# Designing a minibinder for a molybdenum cofactor assembly chaperone

The target is the nitrate reductase molybdenum cofactor assembly chaperone from Pseudomonadota.

Target sequence: MTTSEQETVERLMCWARLWSPLAEDADHDASWTHLELPGVFAALRNQFWNAFHVGNPQPRLPLLLHVLLQREGTSVREEMIRVAQYLELESSDKRLPPDHLAPVCEMLAMALDEDEAVLVDGLMERYLAPWLAKARAEADADLLPVLERFQQDLPH

Starting binder sequence: MDLLKVLKRFKLPEIIYVEIDLPEGIRVTQIIMPKSIEQAAKQIEEILENFGISIKDAKVEYNKKENTISFITKDAKVTLYWPGLEELLEEQ

Co-folded model of the target and the binder:
Amino acid sequence: MTTSEQETVERLMCWARLWSPLAEDADHDASWTHLELPGVFAALRNQFWNAFHVGNPQPRLPLLLHVLLQREGTSVREEMIRVAQYLELESSDKRLPPDHLAPVCEMLAMALDEDEAVLVDGLMERYLAPWLAKARAEADADLLPVLERFQQDLPH
Amino acid sequence: MDLLKVLKRFKLPEIIYVEIDLPEGIRVTQIIMPKSIEQAAKQIEEILENFGISIKDAKVEYNKKENTISFITKDAKVTLYWPGLEELLEEQ
């Protein structure tokens, strides 16, 4: 694994923490700074939360892959479970759905770390790239820097 | 079907994803972070009421592999992602 790939893995784990609604505010703040996003997380926290996690009538940019991509939930969740099993990421704590962007970023980081190029390409082509394209098209202007940085940090 | 009675059998997770599949492929997803099973049932019912959905006559399906509880009617499917469900379905 190259130094550039090591940096990509590290940033993806940072994105996993930022995307998680279960991470502490301090972890969100640290991730925001490490990813070199503009300003401070605290200033955008409510807008971030309302866009990605809880909104009325729903979050505008849901972090469940099957939701934003309008795919059948069981099929996508089962595929992510199979990916996690292949990567030996069978952890006991599954507080987030397997197709939530946070655990998916962890899976992508692990696939890259393990030199699983076909799996990396598959996750990117089938899920991450389409999700990001739709998210960027629908995001408020204030959230575009977040999505643009995420795109820069993804493998490709 | 009585939502509270269904949920009382399980340990309360820290976060629950509530997904509603409507006709025409419309899908709504929300998070709730209830402090009790009673609050979880109330919050889910409030979400459903906002969308004009009743699960009173729903068929209840459990998926241990995916940790989901689904309430299926002719008009909608409501799915709860319930972490730890696989450990609690010994009786189902």

All structures and binding changes here come from a prediction model and its scoring of the interface, not from lab measurements.

## Around the target's K94–P98 loop

What does P83->K do in the starting binder? P83 sits in a loop and rests against the target's R95. Computed binding drops sharply, and the start remains the running best. The binder adopts a different pose, with the lysine hydrogen-bonding to the backbone of target A23 and forming a salt bridge with E24. A positive charge beside R95 may disfavor the original arrangement.

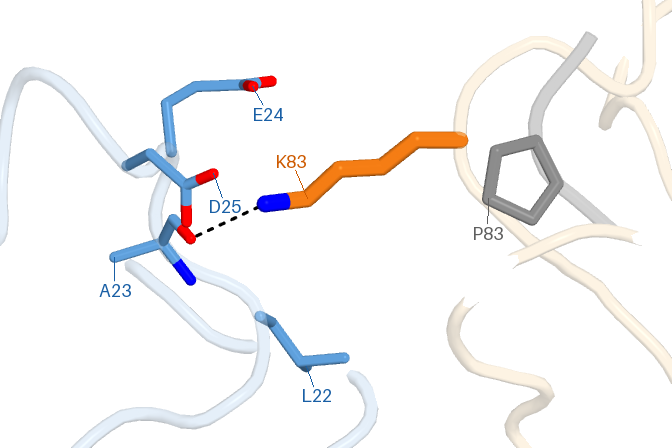
P83->K near target A23 and E24, with the old binder laid onto the new pose, the old side chain gray, the new one orange and target residues blue. Here and below, any dashes link polar atoms that lie close in one sampled model; some don't hold up in repeat predictions, and the text doesn't count them.

How does Y81->W fare? On the binder's fifth strand, Y81 hydrogen-bonds to the backbone of target K94 and L96 and lies against L96, P97 and P98. The variant is a far poorer predicted binder and is dropped. The model cannot place it reliably, so we can only guess that the double ring is too bulky.

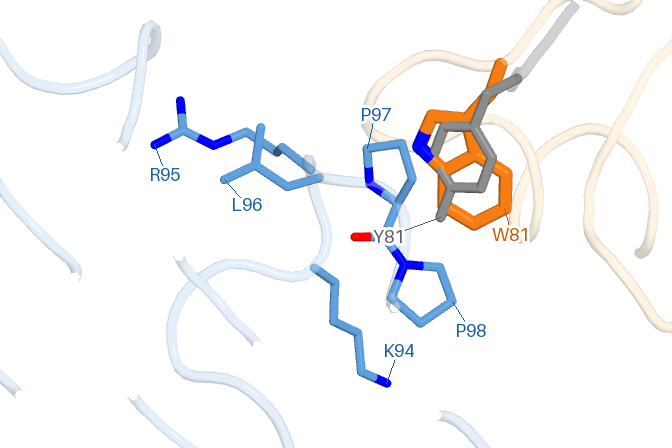
Y81->W beside target residues K94 through P98.

## The second strand and its neighbors

What happens with I15->F and R27->F together? I15, on the binder's first strand, touches target P21 and L22. R27, on the second, contacts target H66 and V67 and hydrogen-bonds to the backbone of H66 and R71. The pair is inferior by the score and is set aside. F15 touches only L22, while F27 meets V67 and Q70 without arginine's side-chain hydrogen bonds. Either mutation could be responsible.

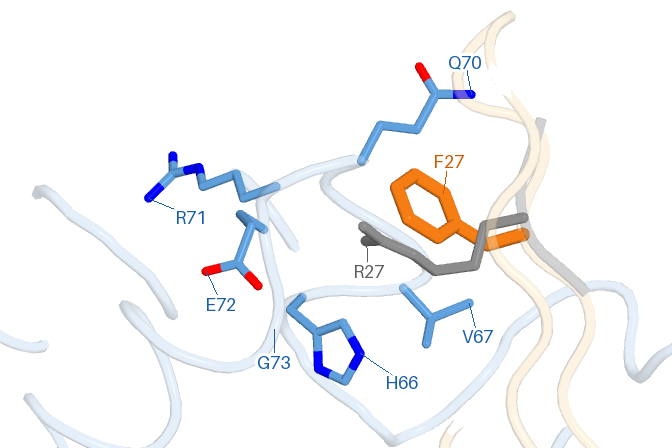
R27->F among target H66, V67, Q70 and R71.

What about R27->Y with Y81->F? Both old side chains hydrogen-bond to the target's backbone, R27 at H66 and R71, and Y81 at K94 and L96. Computed binding goes up, making this the running best. Y27 lies along target Q70, R71 and E72, and F81 against R95, L96 and P97. Rings resting on these loops may be worth more than the lost bonds, though this trial cannot divide the credit.

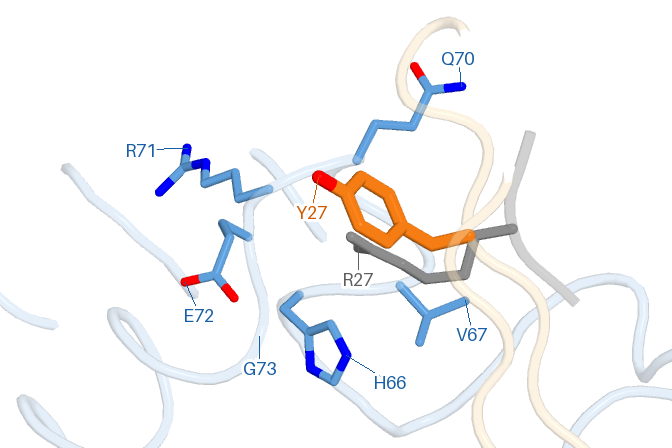
R27->Y beside target Q70, R71 and E72.

## The first and fifth strands

Does K77->H matter? This lysine on the binder's fifth strand only grazes target T74. The score is about the same, and lysine stays. Histidine finds no lasting partner, suggesting a position at the margin of the interface.

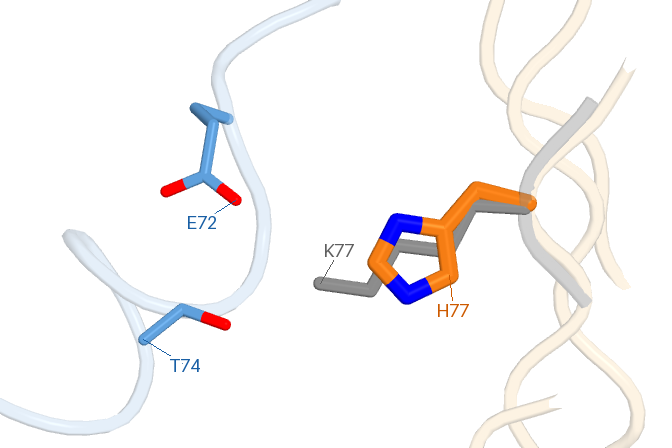
K77->H near target E72 and T74.

What comes of removing a hydroxyl with Y17->F? On the binder's first strand, Y17 nestles among target L64, L96, P97 and H100, hydrogen-bonding to the histidine. The mutation is predicted to stabilize the complex and joins the running best. F17 keeps the same neighbors without the hydrogen bond. In this largely nonpolar pocket, that bond probably does not repay the cost of taking a hydroxyl out of water.

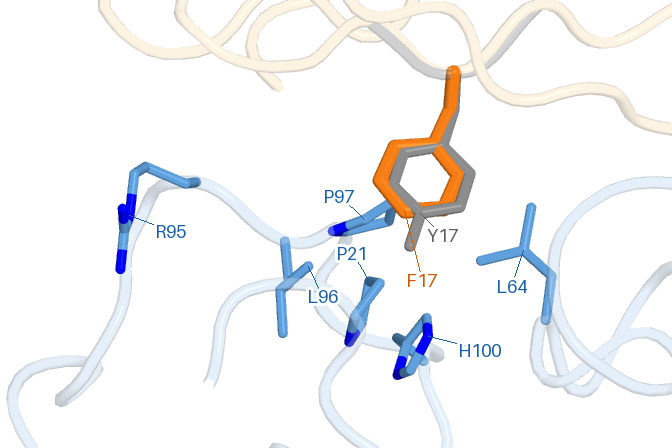
Y17->F among target L64, L96, P97 and H100.

And adding a hydroxyl with F81->Y? The binder's F81 currently touches target R95, L96 and P97. Computed binding holds level, so F81 stays. Tyrosine regains its bonds to the backbone of target K94 and L96, apparently for little net benefit. This hints that R27->Y drove the earlier paired gain, although binder position 17 has changed since.

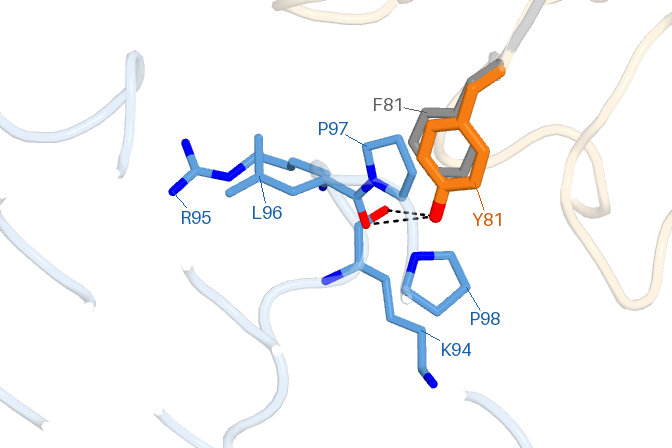
F81->Y beside target K94, L96, P97 and P98.

## The second helix

How does the binder take I37->P? I37 belongs to its second helix and has no consistent contact with the target. The score hardly moves, and the mutation is not kept. Proline makes no stable contact either. It often disrupts helices, but no penalty is evident here.

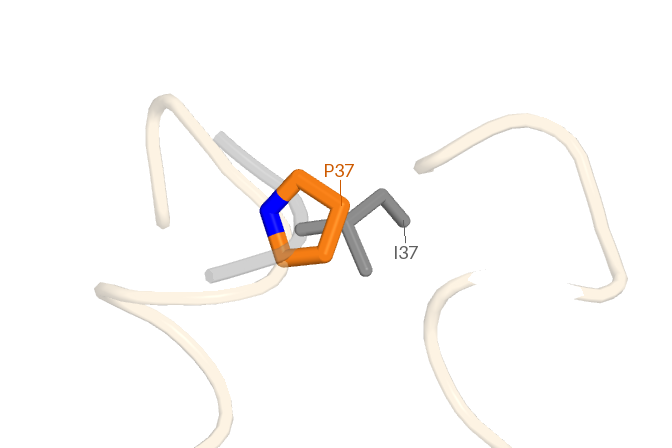
I37->P, with no target residue close enough to draw.

## Near the target's R77 and P97

What if F81->L replaces the ring with a branched side chain? The binder's F81 rests on target R95, L96 and P97. This is a poorer predicted binder, so the ring stays. Leucine touches target R77 and P97 but leaves R95 and L96. Hydrophobicity alone seems insufficient, and a flat ring probably covers the loop better.

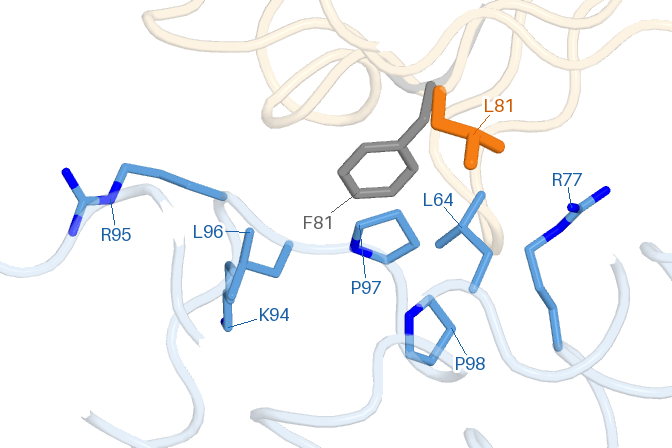
F81->L near target R77, R95, L96 and P97.

Where do I15->M and E66->T lead? The binder's I15 now touches target L22 and R95. Its loop residue E66 contacts target T74 and forms a salt bridge with R77, but sits near the like-charged E78. The pair ties with the running best and is not adopted. M15 contacts target P21 and L22, while T66 scarcely reaches the target. Losing an attraction and a repulsion together may even out, or the two mutations may offset each other.

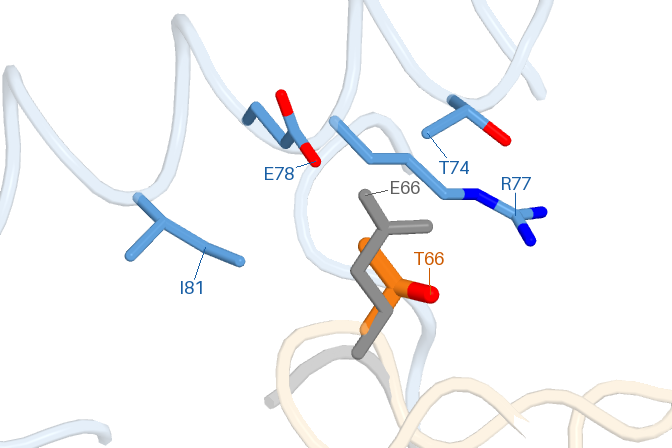
E66->T opposite target T74, R77, E78 and I81.

What does a charge do, with F81->E? The binder ring being replaced covers target R95, L96 and P97. Computed binding falls steeply, and the variant is discarded. Glutamate forms a salt bridge with target R77 and still touches P97, but approaches the negative D99. The new ion pair probably cannot make up for that repulsion and the missing ring.

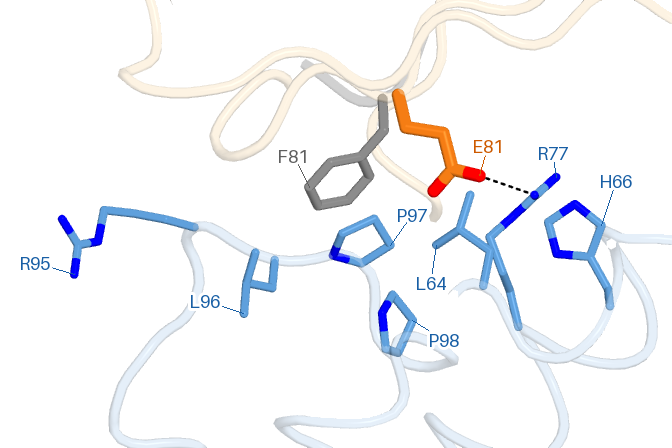
F81->E near target R77 and P97.

How do Q30->E and E66->L compare with the running best? Q30, on the binder's second strand, hydrogen-bonds to the backbone of target G55 and P57, while E66 pairs with target R77 and touches T74. Predicted binding is essentially unchanged, and neither mutation is carried forward. E30 only brushes the target, and L66 keeps just T74. The lost polar contacts look dispensable, though new contacts from binder I31 and M33 to target P21 may compensate.

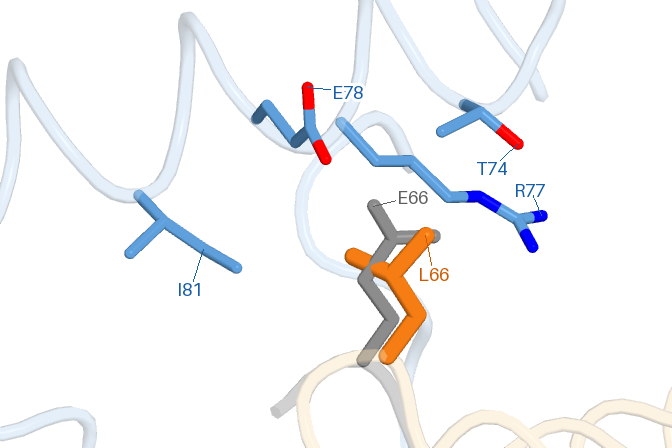
E66->L opposite target T74, R77 and E78.

## The target's Q70–E72 loop

What follows from the reversal Y27->R? The binder's Y27 lies along target Q70, R71 and E72. The mutation is predicted to destabilize the complex greatly, so tyrosine stays. No dependable pose emerges, but the result suggests that the ring matters. The start did dock with arginine here, so the penalty may depend on the mutations made since.

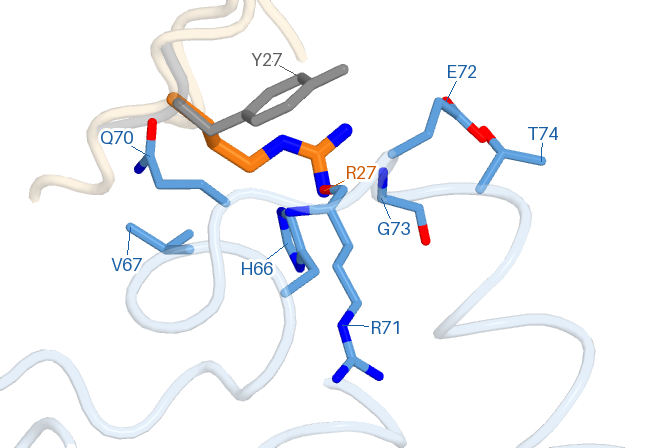
Y27->R, laid onto the earlier design's pose, near target Q70, R71 and E72.

And Y27->F combined with F51->K? Y27 contacts that same target loop, while F51, in the binder's second helix, touches target P57. The score barely differs, leaving the running best in place. F27 keeps the loop contacts and adds target V67, and K51 hydrogen-bonds to target Q58. The hydroxyl at 27 appears optional. That casts suspicion on I15->F in the earlier pairing with R27->F, though no trial isolates it.

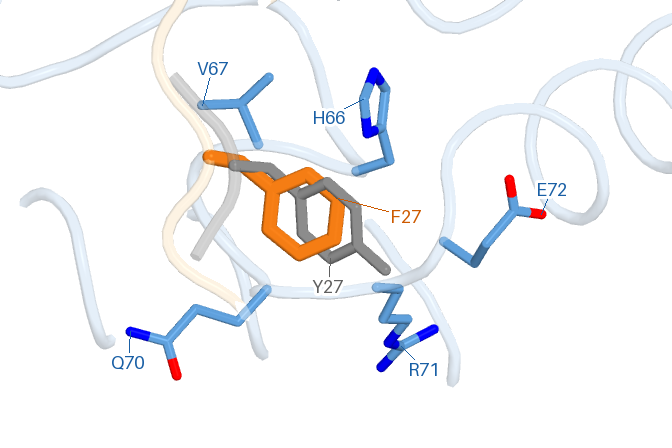
Y27->F beside target V67, Q70, R71 and E72.

## The target's loops at L22 and Q58

What is the effect of I15->E? The binder's I15 sits against target L22 and R95. The variant is far inferior by the score and is rejected. The model settles on no trustworthy pose, leaving no contacts to read. Since methionine was tolerated in a pair, the likely trouble is placing a charge against the nonpolar L22, even with R95 nearby.

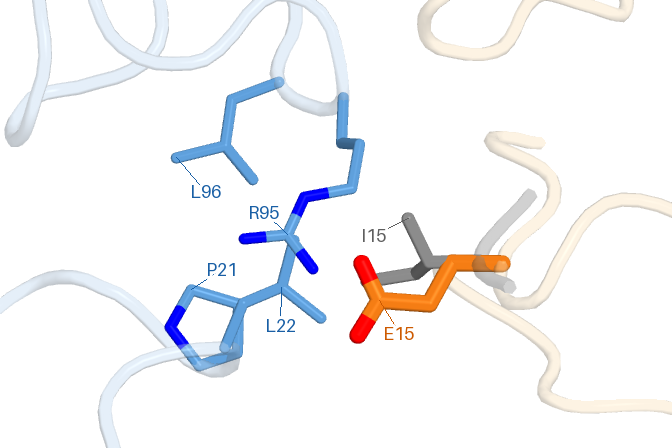
I15->E, laid onto the earlier design's pose, near target P21, L22 and R95.

How does T29->M play out? On the binder's second strand, T29 touches target L64 and V67 and makes a backbone hydrogen bond to Q58. The result is a better predicted binder and becomes the running best. M29 lies against target P57 and Q58. Binder I26 gains a backbone hydrogen bond to target Q70, and binder I15 reaches target P21 and L96. The strand seems to reseat itself, with V28 now supplying the backbone bond to target Q58, so the benefit may extend beyond methionine's own contacts.

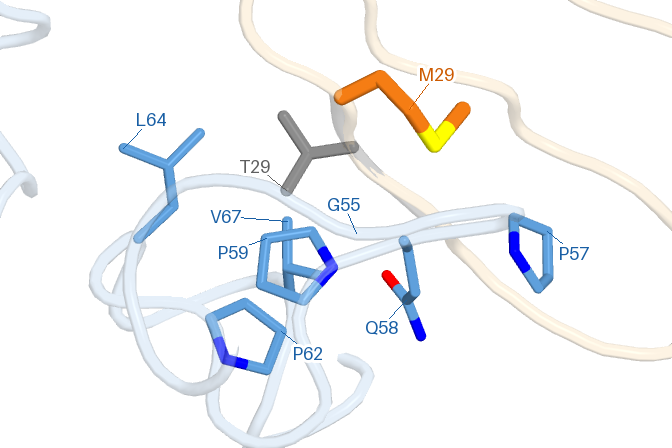
T29->M among target P57, Q58, L64 and V67.

## The target's P97 and Q70 patches

What does a small polar residue do, with F81->S? The binder's F81 still rests on target R95, L96 and P97. Computed binding goes far down, and F81 is retained. The complex cannot be modelled with confidence. Presumably serine is too small and polar to stand in for the ring.

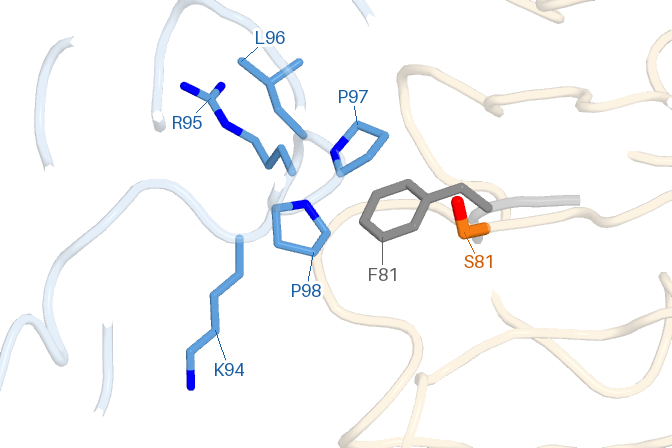
F81->S, laid onto the earlier design's pose, beside target R95, L96 and P97.

What about I26->V with F51->W? I26, on the binder's second strand, touches target V67, Q70 and R71 and has a backbone bond to Q70. Binder F51 no longer has a regular target partner. The pair scores about even with the running best and is not kept. V26 only skims Q70, binder Y27 takes over the backbone bond, and W51 reaches target P57 and Q58. Gains at one site may balance losses at the other.

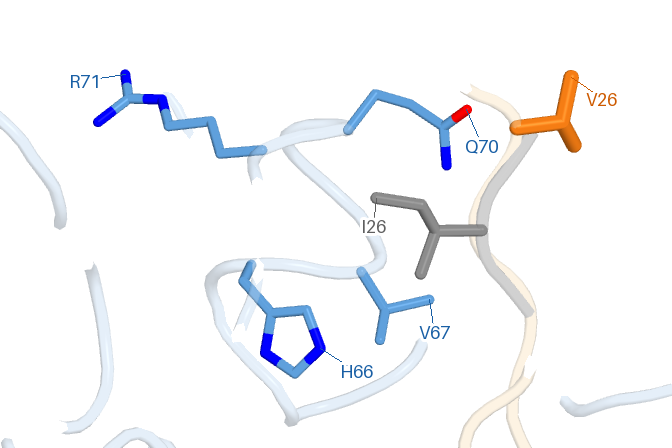
I26->V near target V67, Q70 and R71.

## What this target wants from a binder

The best design overall carries Y17->F, R27->Y, T29->M and Y81->F. It is a far better predicted binder than the start, and its interface is modelled with confidence.

Final binder sequence: MDLLKVLKRFKLPEIIFVEIDLPEGIYVMQIIMPKSIEQAAKQIEEILENFGISIKDAKVEYNKKENTISFITKDAKVTLFWPGLEELLEEQ

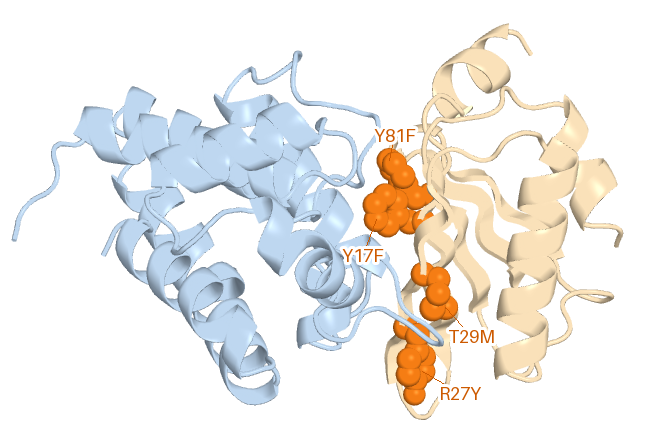
The final complex, with the target pale blue, the binder pale orange and the side chains that differ from the start as orange spheres.

The predictions favor single aromatic rings against the target's L96 and P97. At binder position 17, phenylalanine is superior to tyrosine. At 81 either serves, while leucine is poorer and tryptophan, glutamate and serine are far poorer. Binder position 15 suits a nonpolar chain against target P21 and L22: isoleucine, or probably methionine.

On the binder's second strand, the predictions favor methionine over threonine at 29, beside target P57 and Q58, and tyrosine or probably phenylalanine at 27. That ring preference comes from designs with T29. In the final model, Y27 touches target Q58, and I26 faces the target's Q70 loop.

Binder E14, E19 and E66 form salt bridges with target R95 or R77, but the first two are untested and E66 looks replaceable. The mutations tried at binder positions 26, 30, 37, 51 and 77 change little, though several come only in pairs. Above all, the predictions argue against putting charged side chains at binder positions 15, 27, 81 and 83, even where a new salt bridge is on offer.